User: The target is a YafQ family toxin from a Neisseria type II toxin-antitoxin system. How does the starting antibody Fv sit on it?

Target: MLGNDWITVAGCLINGEPIPEKYKDHSLTGNYYGYRECHIRPNMLLTYGQDGDEICLLRLGISDKV

Starting design: VH: QVQLQESGPGLVKPSETLSLTCTVSGGSSSISQYMWGWIRQPPGKGLEWIGSILADGSAYYNPSLKSRVTISVDTSKNQFSLKMNSMTAADTAVYYCARLTFVLIRRPPPTLSISFDYWGQGTLVTVSS VL: QSALTQPPSVSGAPGQRVAISCTGSSADIGSSSSVHWYQQLPRTAPKLLIYGNSRRPSGVPDRFSGSQSGTSASLVITGLQPEDEADYFCQSSNIITFRSVFGTGTKVTVL

Predicted structure:
């Protein structure tokens, strides 16, 4: 299900490379300041943060509740 | 503090269907985040991964169990569930629910850690006539 | 059908060092995935002890250490204490398919 899109985004994060524009990677504000978010699929968000040499995935799940 | 709690029957007759629910509570936990899994352990034996699920309903199963297992999620109740058909005495085990966490480690060589960081207390399911 | 292979048991006296091996195929333990370890005390749920081959969660004593090389991983307990008597399981996940696999388990006995 997550196949190629997951591999592409995870690979970029591991290697410190830019995430492709199609995934809409962006910084979060407010209570989530310091975290980033991208859309690995139209309805699936990846929310992540860096702690030293670790990138923790806070969210791998549904982006909308419409 | 995140807590997971299994609920369901402790006794199932042979050939019947097991139905278990895991309720996620506490902390800032949301079932719409993370990946969630079911693991079982026959008495005196090792751990066996049954399957895992994302909140969008994408489920991943142990190939040896796939034909008779269904995992589902109910985001409105912050719950995920296990159904296992055609139960036999070999399915007698403690059943655990757990949260999977993903950590990408950039220090060479880079790796991806996918581990079970929070577990429920487990519920014993006995299959007996 | 696959499980990661562990010795069934290891033992040591208090203060000694024990090591537990975990081996698998290249599909289970590979270059991009990592090995995790769980401690299971009698009649309790497993507890994450080591993640990412060698990382300790908060609260885990530094006498527990892990490593991975090739298709094998190792958990080392130094300064063995009576409360370390437990079952220990390794685990890995496939980073493409998300299939998780546990090791066969090792009982640590403190003599």
């Amino acid at each position: 299900m997550l196949g190629n899109d997951w591999i592409t985004v995870a690979g970029c994060l591991i290697n410190g490379e830019p995430i492709p524009e199609k995934y809409k990677d962006h910084s979060l504000t407010g209570n989530y300041y310091g975290y980033r978010e991208c859309h690995i699929r139209p309805n699936m968000l990846l929310t992540y943060g860096q702690d030293g040499d670790e990138i923790c995935l806070l969210r791998l799940g549904i982006s909308d509740k419409v | 503090q995140v807590q997971l709690q299994e609920s369901g029957p402790g006794l199932v007759k042979p050939s019947e269907t097991l139905s278990l629910t895991c309720t996620v509570s506490g902390g800032s936990s949301s079932i719409s985040q993370y990946m969630w899994g079911w693991i079982r352990q026959p008495p005196g034996k090792g751990l066996e991964w049954i399957g895992s699920i994302l909140a969008d309903g994408s489920a991943y199963y142990n190939p040896s169990l796939k034909s008779r297992v269904t995992i589902s999620v109910d985001t409105s109740k912050n719950q995920f569930s296990l159904k296992m058909n055609s139960m036999t005495a070999a399915d007698t085990a403690v059943y655990y629910c757990a949260r999977l966490t993903f950590v990408l480690i950039r220090r060479p060589p880079p790796t991806l850690s996918i581990s079970f960081d929070y577990w429920g207390q487990g519920t014993l399911v006995t299959v007996s006539s | 059908q696959s499980a990661l292979t562990q010795p069934p048991s290891v033992s040591g006296a208090p203060g000694q060092r024990v090591a537990i091996s975990c081996t698998g195929s290249s599909a289970d333990i590979g270059s991009s995935s990592s090995v995790h370890w769980y401690q299971q005390l009698p009649r309790t749920a497993p507890k994450l002890l080591i993640y990412g081959n060698s990382r300790r969660p908060s609260g885990v004593p530094d006498r527990f250490s892990g490593s991975q090389s090739g298709t094998s991983a190792s958990l080392v307990i130094t300064g063995l204490q009576p409360e370390d008597e437990a079952d220990y399981f390794c685990q890995s996940s496939n980073i493409i398919t998300f299939r998780s696999v546990f090791g066969t388990g090792t009982k640590v006995t403190v003599l």

Expert: All structures and binding changes here are computed, not measured. Numbering is sequential along each chain; H: and L: mark the binder's heavy and light chains, and target residues have no prefix.

CDR-H3 runs along a target strand, with H:F102 and H:L104 pairing backbones with L57 and I55 while their side chains reach helix residues W6 and I14. CDR-H1 meets R59, CDR-H2 covers L2, M44 and L60, and the light chain touches W6, I7, D53 and E54.

User: Is the H:Y60R+L:Y51R variant going to bind worse?

Expert: Yes, worse, as predicted. Framework residue L:Y51 hydrogen-bonds to E54, and H:Y60 in CDR-H2 grazes M1 and L2. Neither arginine holds a contact, and the pose shifts. Either mutation could be responsible.

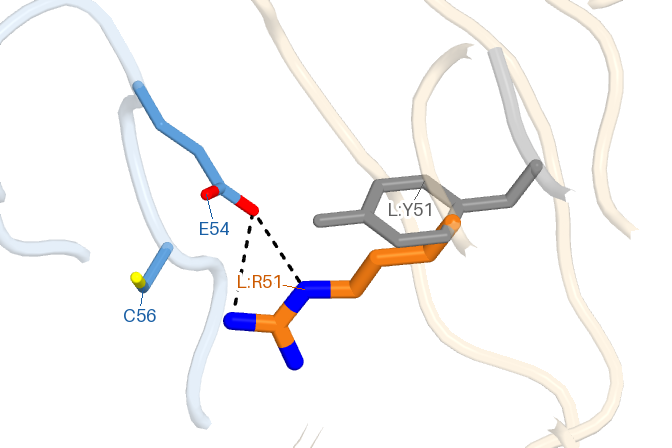
L:Y51R near E54 and C56, with the old side chain gray, the new one orange and target residues blue. Throughout, dashed lines are the polar contacts of just the one model drawn; a bond that most other predictions lack is treated as absent in the text.

User: Is H:L54K+L:I95L an improvement or a regression?

Expert: Neither; it is predicted to perform on par. H:L54 trades packing against L2 and L60 for lysine hydrogen bonds to the L60 and G61 backbone, while CDR-L3 loses a backbone hydrogen bond to W6. Gains and losses may cancel.

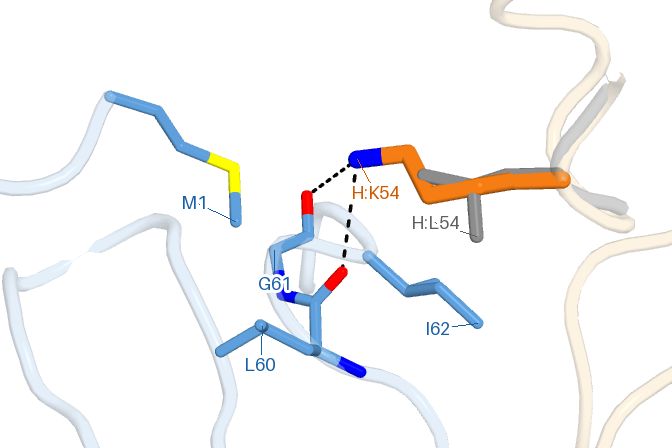
H:L54K near L60 and G61, with the old binder overlaid on the new pose.

User: Describe the binding consequence of H:S32I+H:A55Q.

Expert: None, by prediction. These CDR-H1 and CDR-H2 positions only skim the R59–I62 stretch before and after, so the larger side chains seem to add little. The starting design stays.

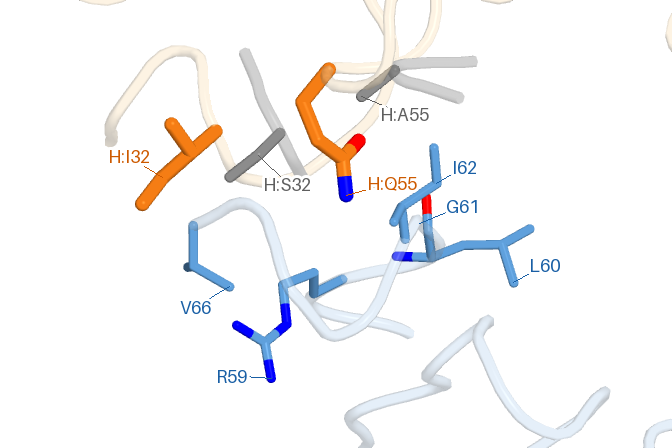
H:S32I+H:A55Q beside R59 through I62.

User: Would you keep H:L100S+H:T101Q or drop it?

Expert: Keep it; predicted binding improves, making it the best design so far. Position H:100 has no lasting contact either way, and H:Q101 just brushes L57. However, H:F102 switches its backbone pairing from L57 to L58, and CDR-H1 gains hydrogen bonds to I62 and D64. That new alignment may explain the gain, which belongs to the pair.

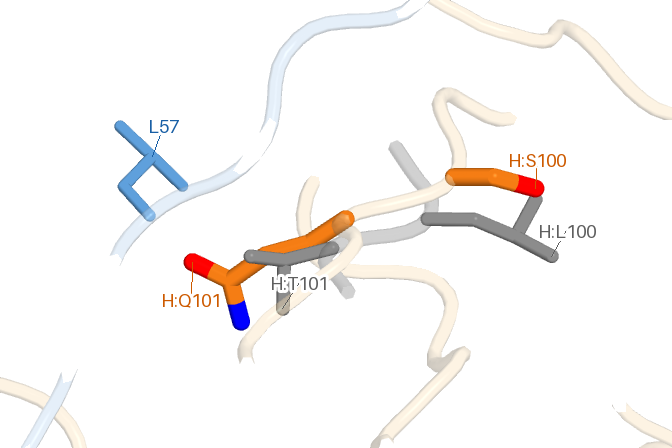
H:L100S+H:T101Q near L57.

User: Would H:D56G be a stronger or weaker candidate?

Expert: Weaker, the prediction suggests. H:D56 rests against M44, whereas glycine only grazes G61 and I62. The pose shifts, H:F102 returns to L57, and the new CDR-H1 bonds disappear. Flexible glycine may leave CDR-H2 less firmly seated.

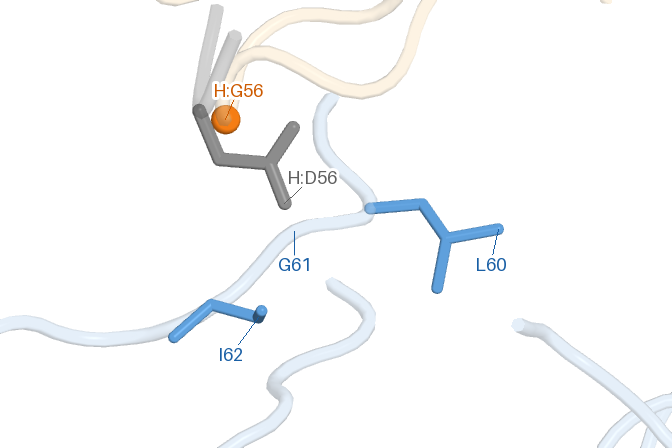
H:D56G near L60, G61 and I62, with the old binder overlaid on the new pose.

User: Does H:Q33S+L:I96S strengthen, weaken or preserve binding?

Expert: Weakens it, by the computed estimate. H:Q33 hydrogen-bonds to the backbone of L60 and I62; serine just lies against R59. L:I96 loses its hydrophobic packing on I7. Either loss could matter.

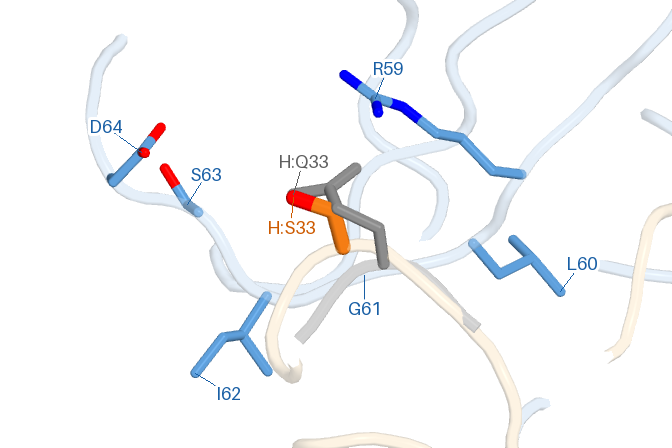
H:Q33S beside R59, L60 and I62.

User: Is H:L104S going to bind worse?

Expert: Yes, it is expected to. Leucine nestles among L13, I14, C56 and L58 and pairs backbones with C56. Serine contacts only I55, and is probably too small and polar for this hydrophobic patch.

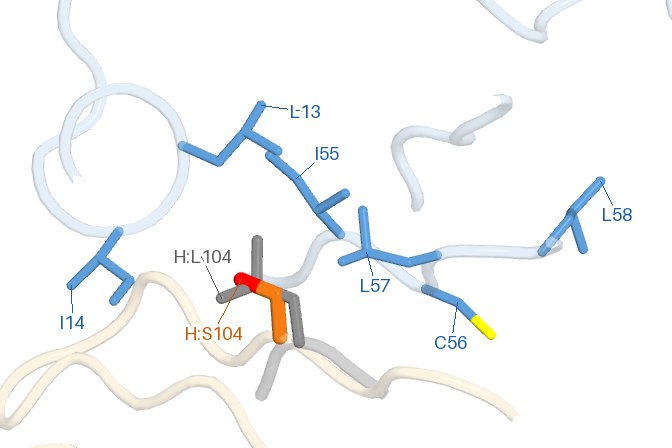
H:L104S among L13, I14, I55, C56 and L58.

User: Is H:Q101I an improvement or a regression?

Expert: A predicted improvement, and it is carried forward. Glutamine hardly reaches L57, while isoleucine packs against it. L:Y51 also gains contact with L57 and a hydrogen bond to D51. A branched hydrocarbon side chain seems to suit this leucine.

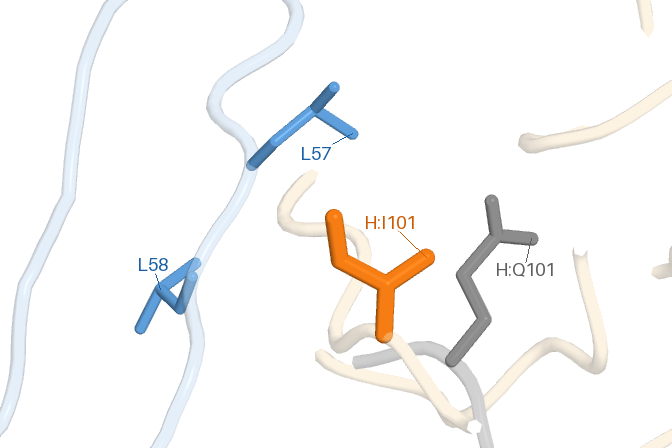
H:Q101I beside L57 and L58.

User: What does H:Y60R alone do to binding?

Expert: Decline, by prediction. In the best design so far, H:Y60 lies against M1 and hydrogen-bonds to the L2 backbone. Arginine only brushes L2, suggesting that the ring fits the target's N-terminus better than a flexible, charged side chain.

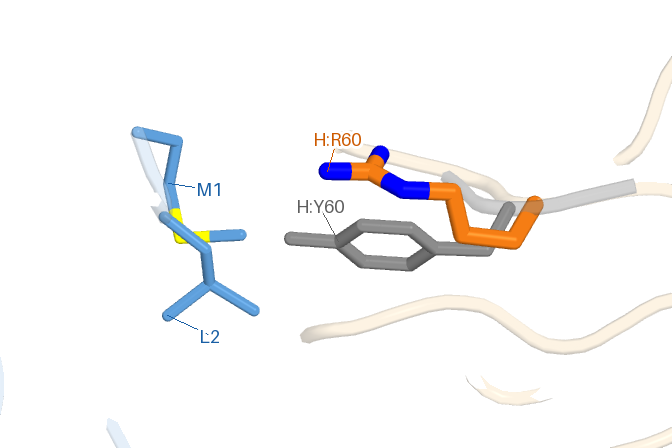
H:Y60R beside M1 and L2.

User: Would you keep H:L54V+H:P110K or drop it?

Expert: Drop it; predicted binding suffers. H:L54 spans L2, M44 and L60, but shorter valine reaches only L60. In CDR-H3, lysine still touches I14 but lacks proline's rigidity. The two effects can't be separated.

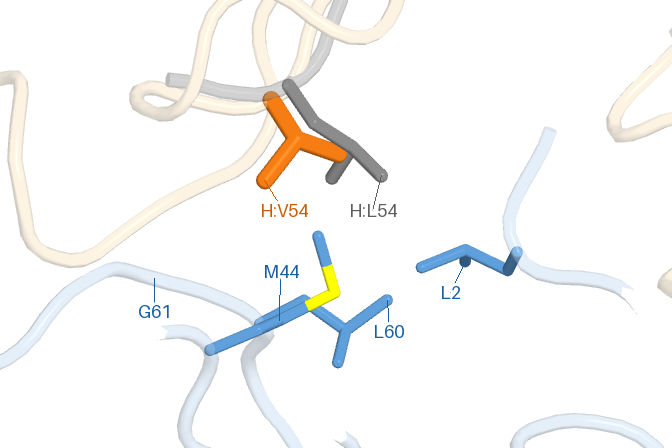
H:L54V near L2, M44 and L60.

User: Would H:Y34V+H:D56Y be a stronger or weaker candidate?

Expert: Far weaker, as modelled. H:Y34 both packs against R59 and hydrogen-bonds to it; valine does neither. Tyrosine at H:56 meets I62 instead of M44, and H:S32 and H:A55 lose their packing on I62, possibly crowded out. Both mutations may contribute.

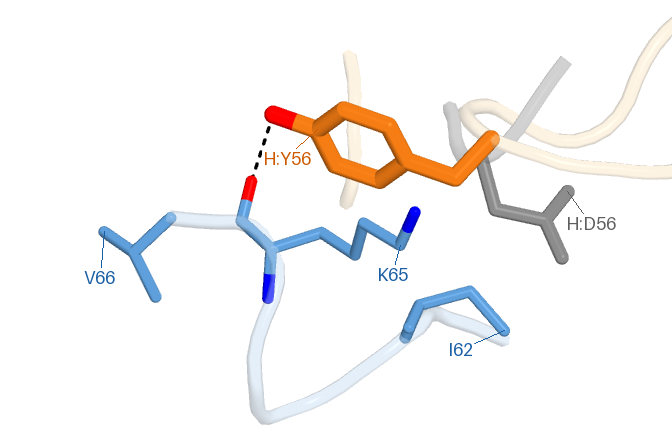
H:D56Y near I62, K65 and V66, with the old binder overlaid on the new pose.

User: Does H:D56G+H:F102N strengthen, weaken or preserve binding?

Expert: Weakens it, by this prediction. H:F102 sits against W6, L58 and L60; asparagine gives these up and pairs with L57 as the pose shifts. Glycine again loses M44 and was unfavorable alone, so asparagine's share is unclear.

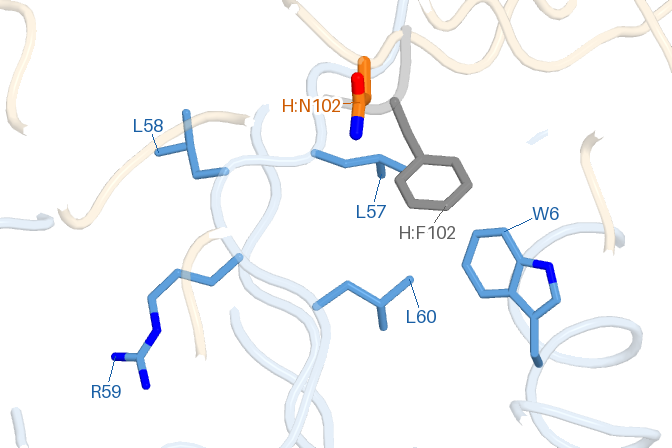
H:F102N near W6, L57, L58 and L60.

User: Is H:F102W+L:G52T going to bind worse?

Expert: Yes, far worse in the prediction. Tryptophan also leaves W6, L58 and L60 for L57, and the pose shifts. In CDR-L2, threonine loses glycine's faint contact with I55. The larger ring may not fit, though threonine could also be responsible.

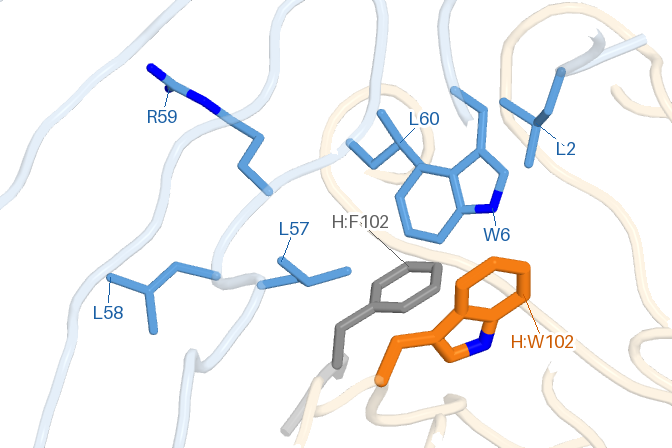
H:F102W near W6, L57, L58 and L60.

User: Is H:I105V an improvement or a regression?

Expert: An improvement in predicted binding, so it becomes the best design so far. Isoleucine only skims E54, whereas valine packs against I55, as H:V103 now does too. The smaller side chain may let CDR-H3 settle closer to the strand.

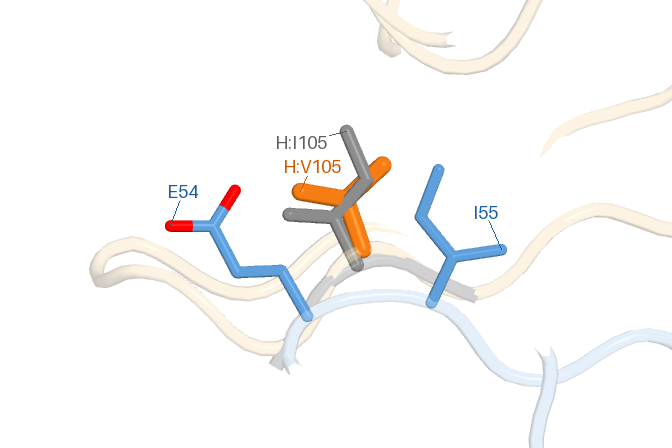
H:I105V beside E54 and I55.

User: And H:I101T?

Expert: Decline, as computed, so isoleucine stays. Threonine only brushes L57 and L58, and the light chain loses contacts with D51. Like glutamine, it seems too polar to pack well against L57.

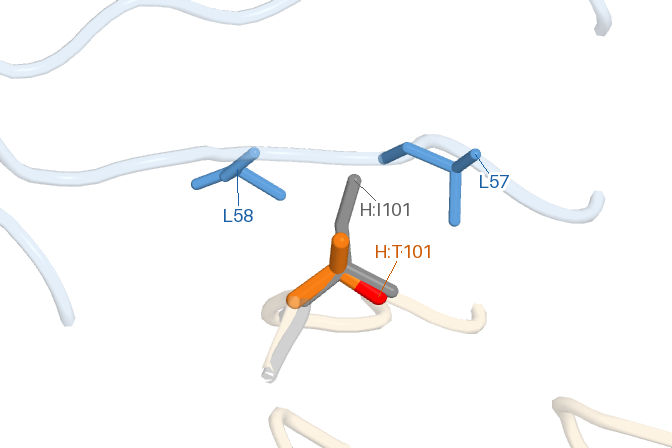
H:I101T beside L57 and L58.

User: Which design is best overall, and what does this target want?

Expert: The best carries H:L100S+H:T101I+H:I105V and is predicted to bind far better than the start, with a confidently modelled interface.

Final design: VH: QVQLQESGPGLVKPSETLSLTCTVSGGSSSISQYMWGWIRQPPGKGLEWIGSILADGSAYYNPSLKSRVTISVDTSKNQFSLKMNSMTAADTAVYYCARSIFVLVRRPPPTLSISFDYWGQGTLVTVSS VL: QSALTQPPSVSGAPGQRVAISCTGSSADIGSSSSVHWYQQLPRTAPKLLIYGNSRRPSGVPDRFSGSQSGTSASLVITGLQPEDEADYFCQSSNIITFRSVFGTGTKVTVL

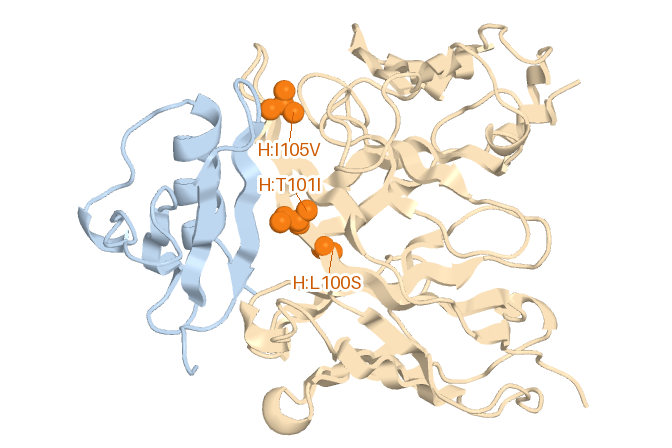
The final complex, target pale blue and binder pale orange, with side chains that differ from the start as orange spheres.

The predictions favor a hydrophobic CDR-H3 paired with the target strand, H:F102 opposite L58 and H:L104 opposite C56. They favor isoleucine at H:101 against L57, leucine at H:104 against L13 and I14, and compact valine at H:105 against I55. Around this core, they favor tyrosine at H:60 for M1 and L2, and aspartate at H:56 beside M44.

Paired mutations give less certain support for phenylalanine at H:102 against W6, L58 and L60, and for hydrogen-bonding H:Q33, H:Y34 and L:Y51 facing R59 and D51.

The predictions argue against polar side chains at H:101 or H:104, glycine at H:56, arginine at H:60, and changes that pull CDR-H3 back to its starting alignment.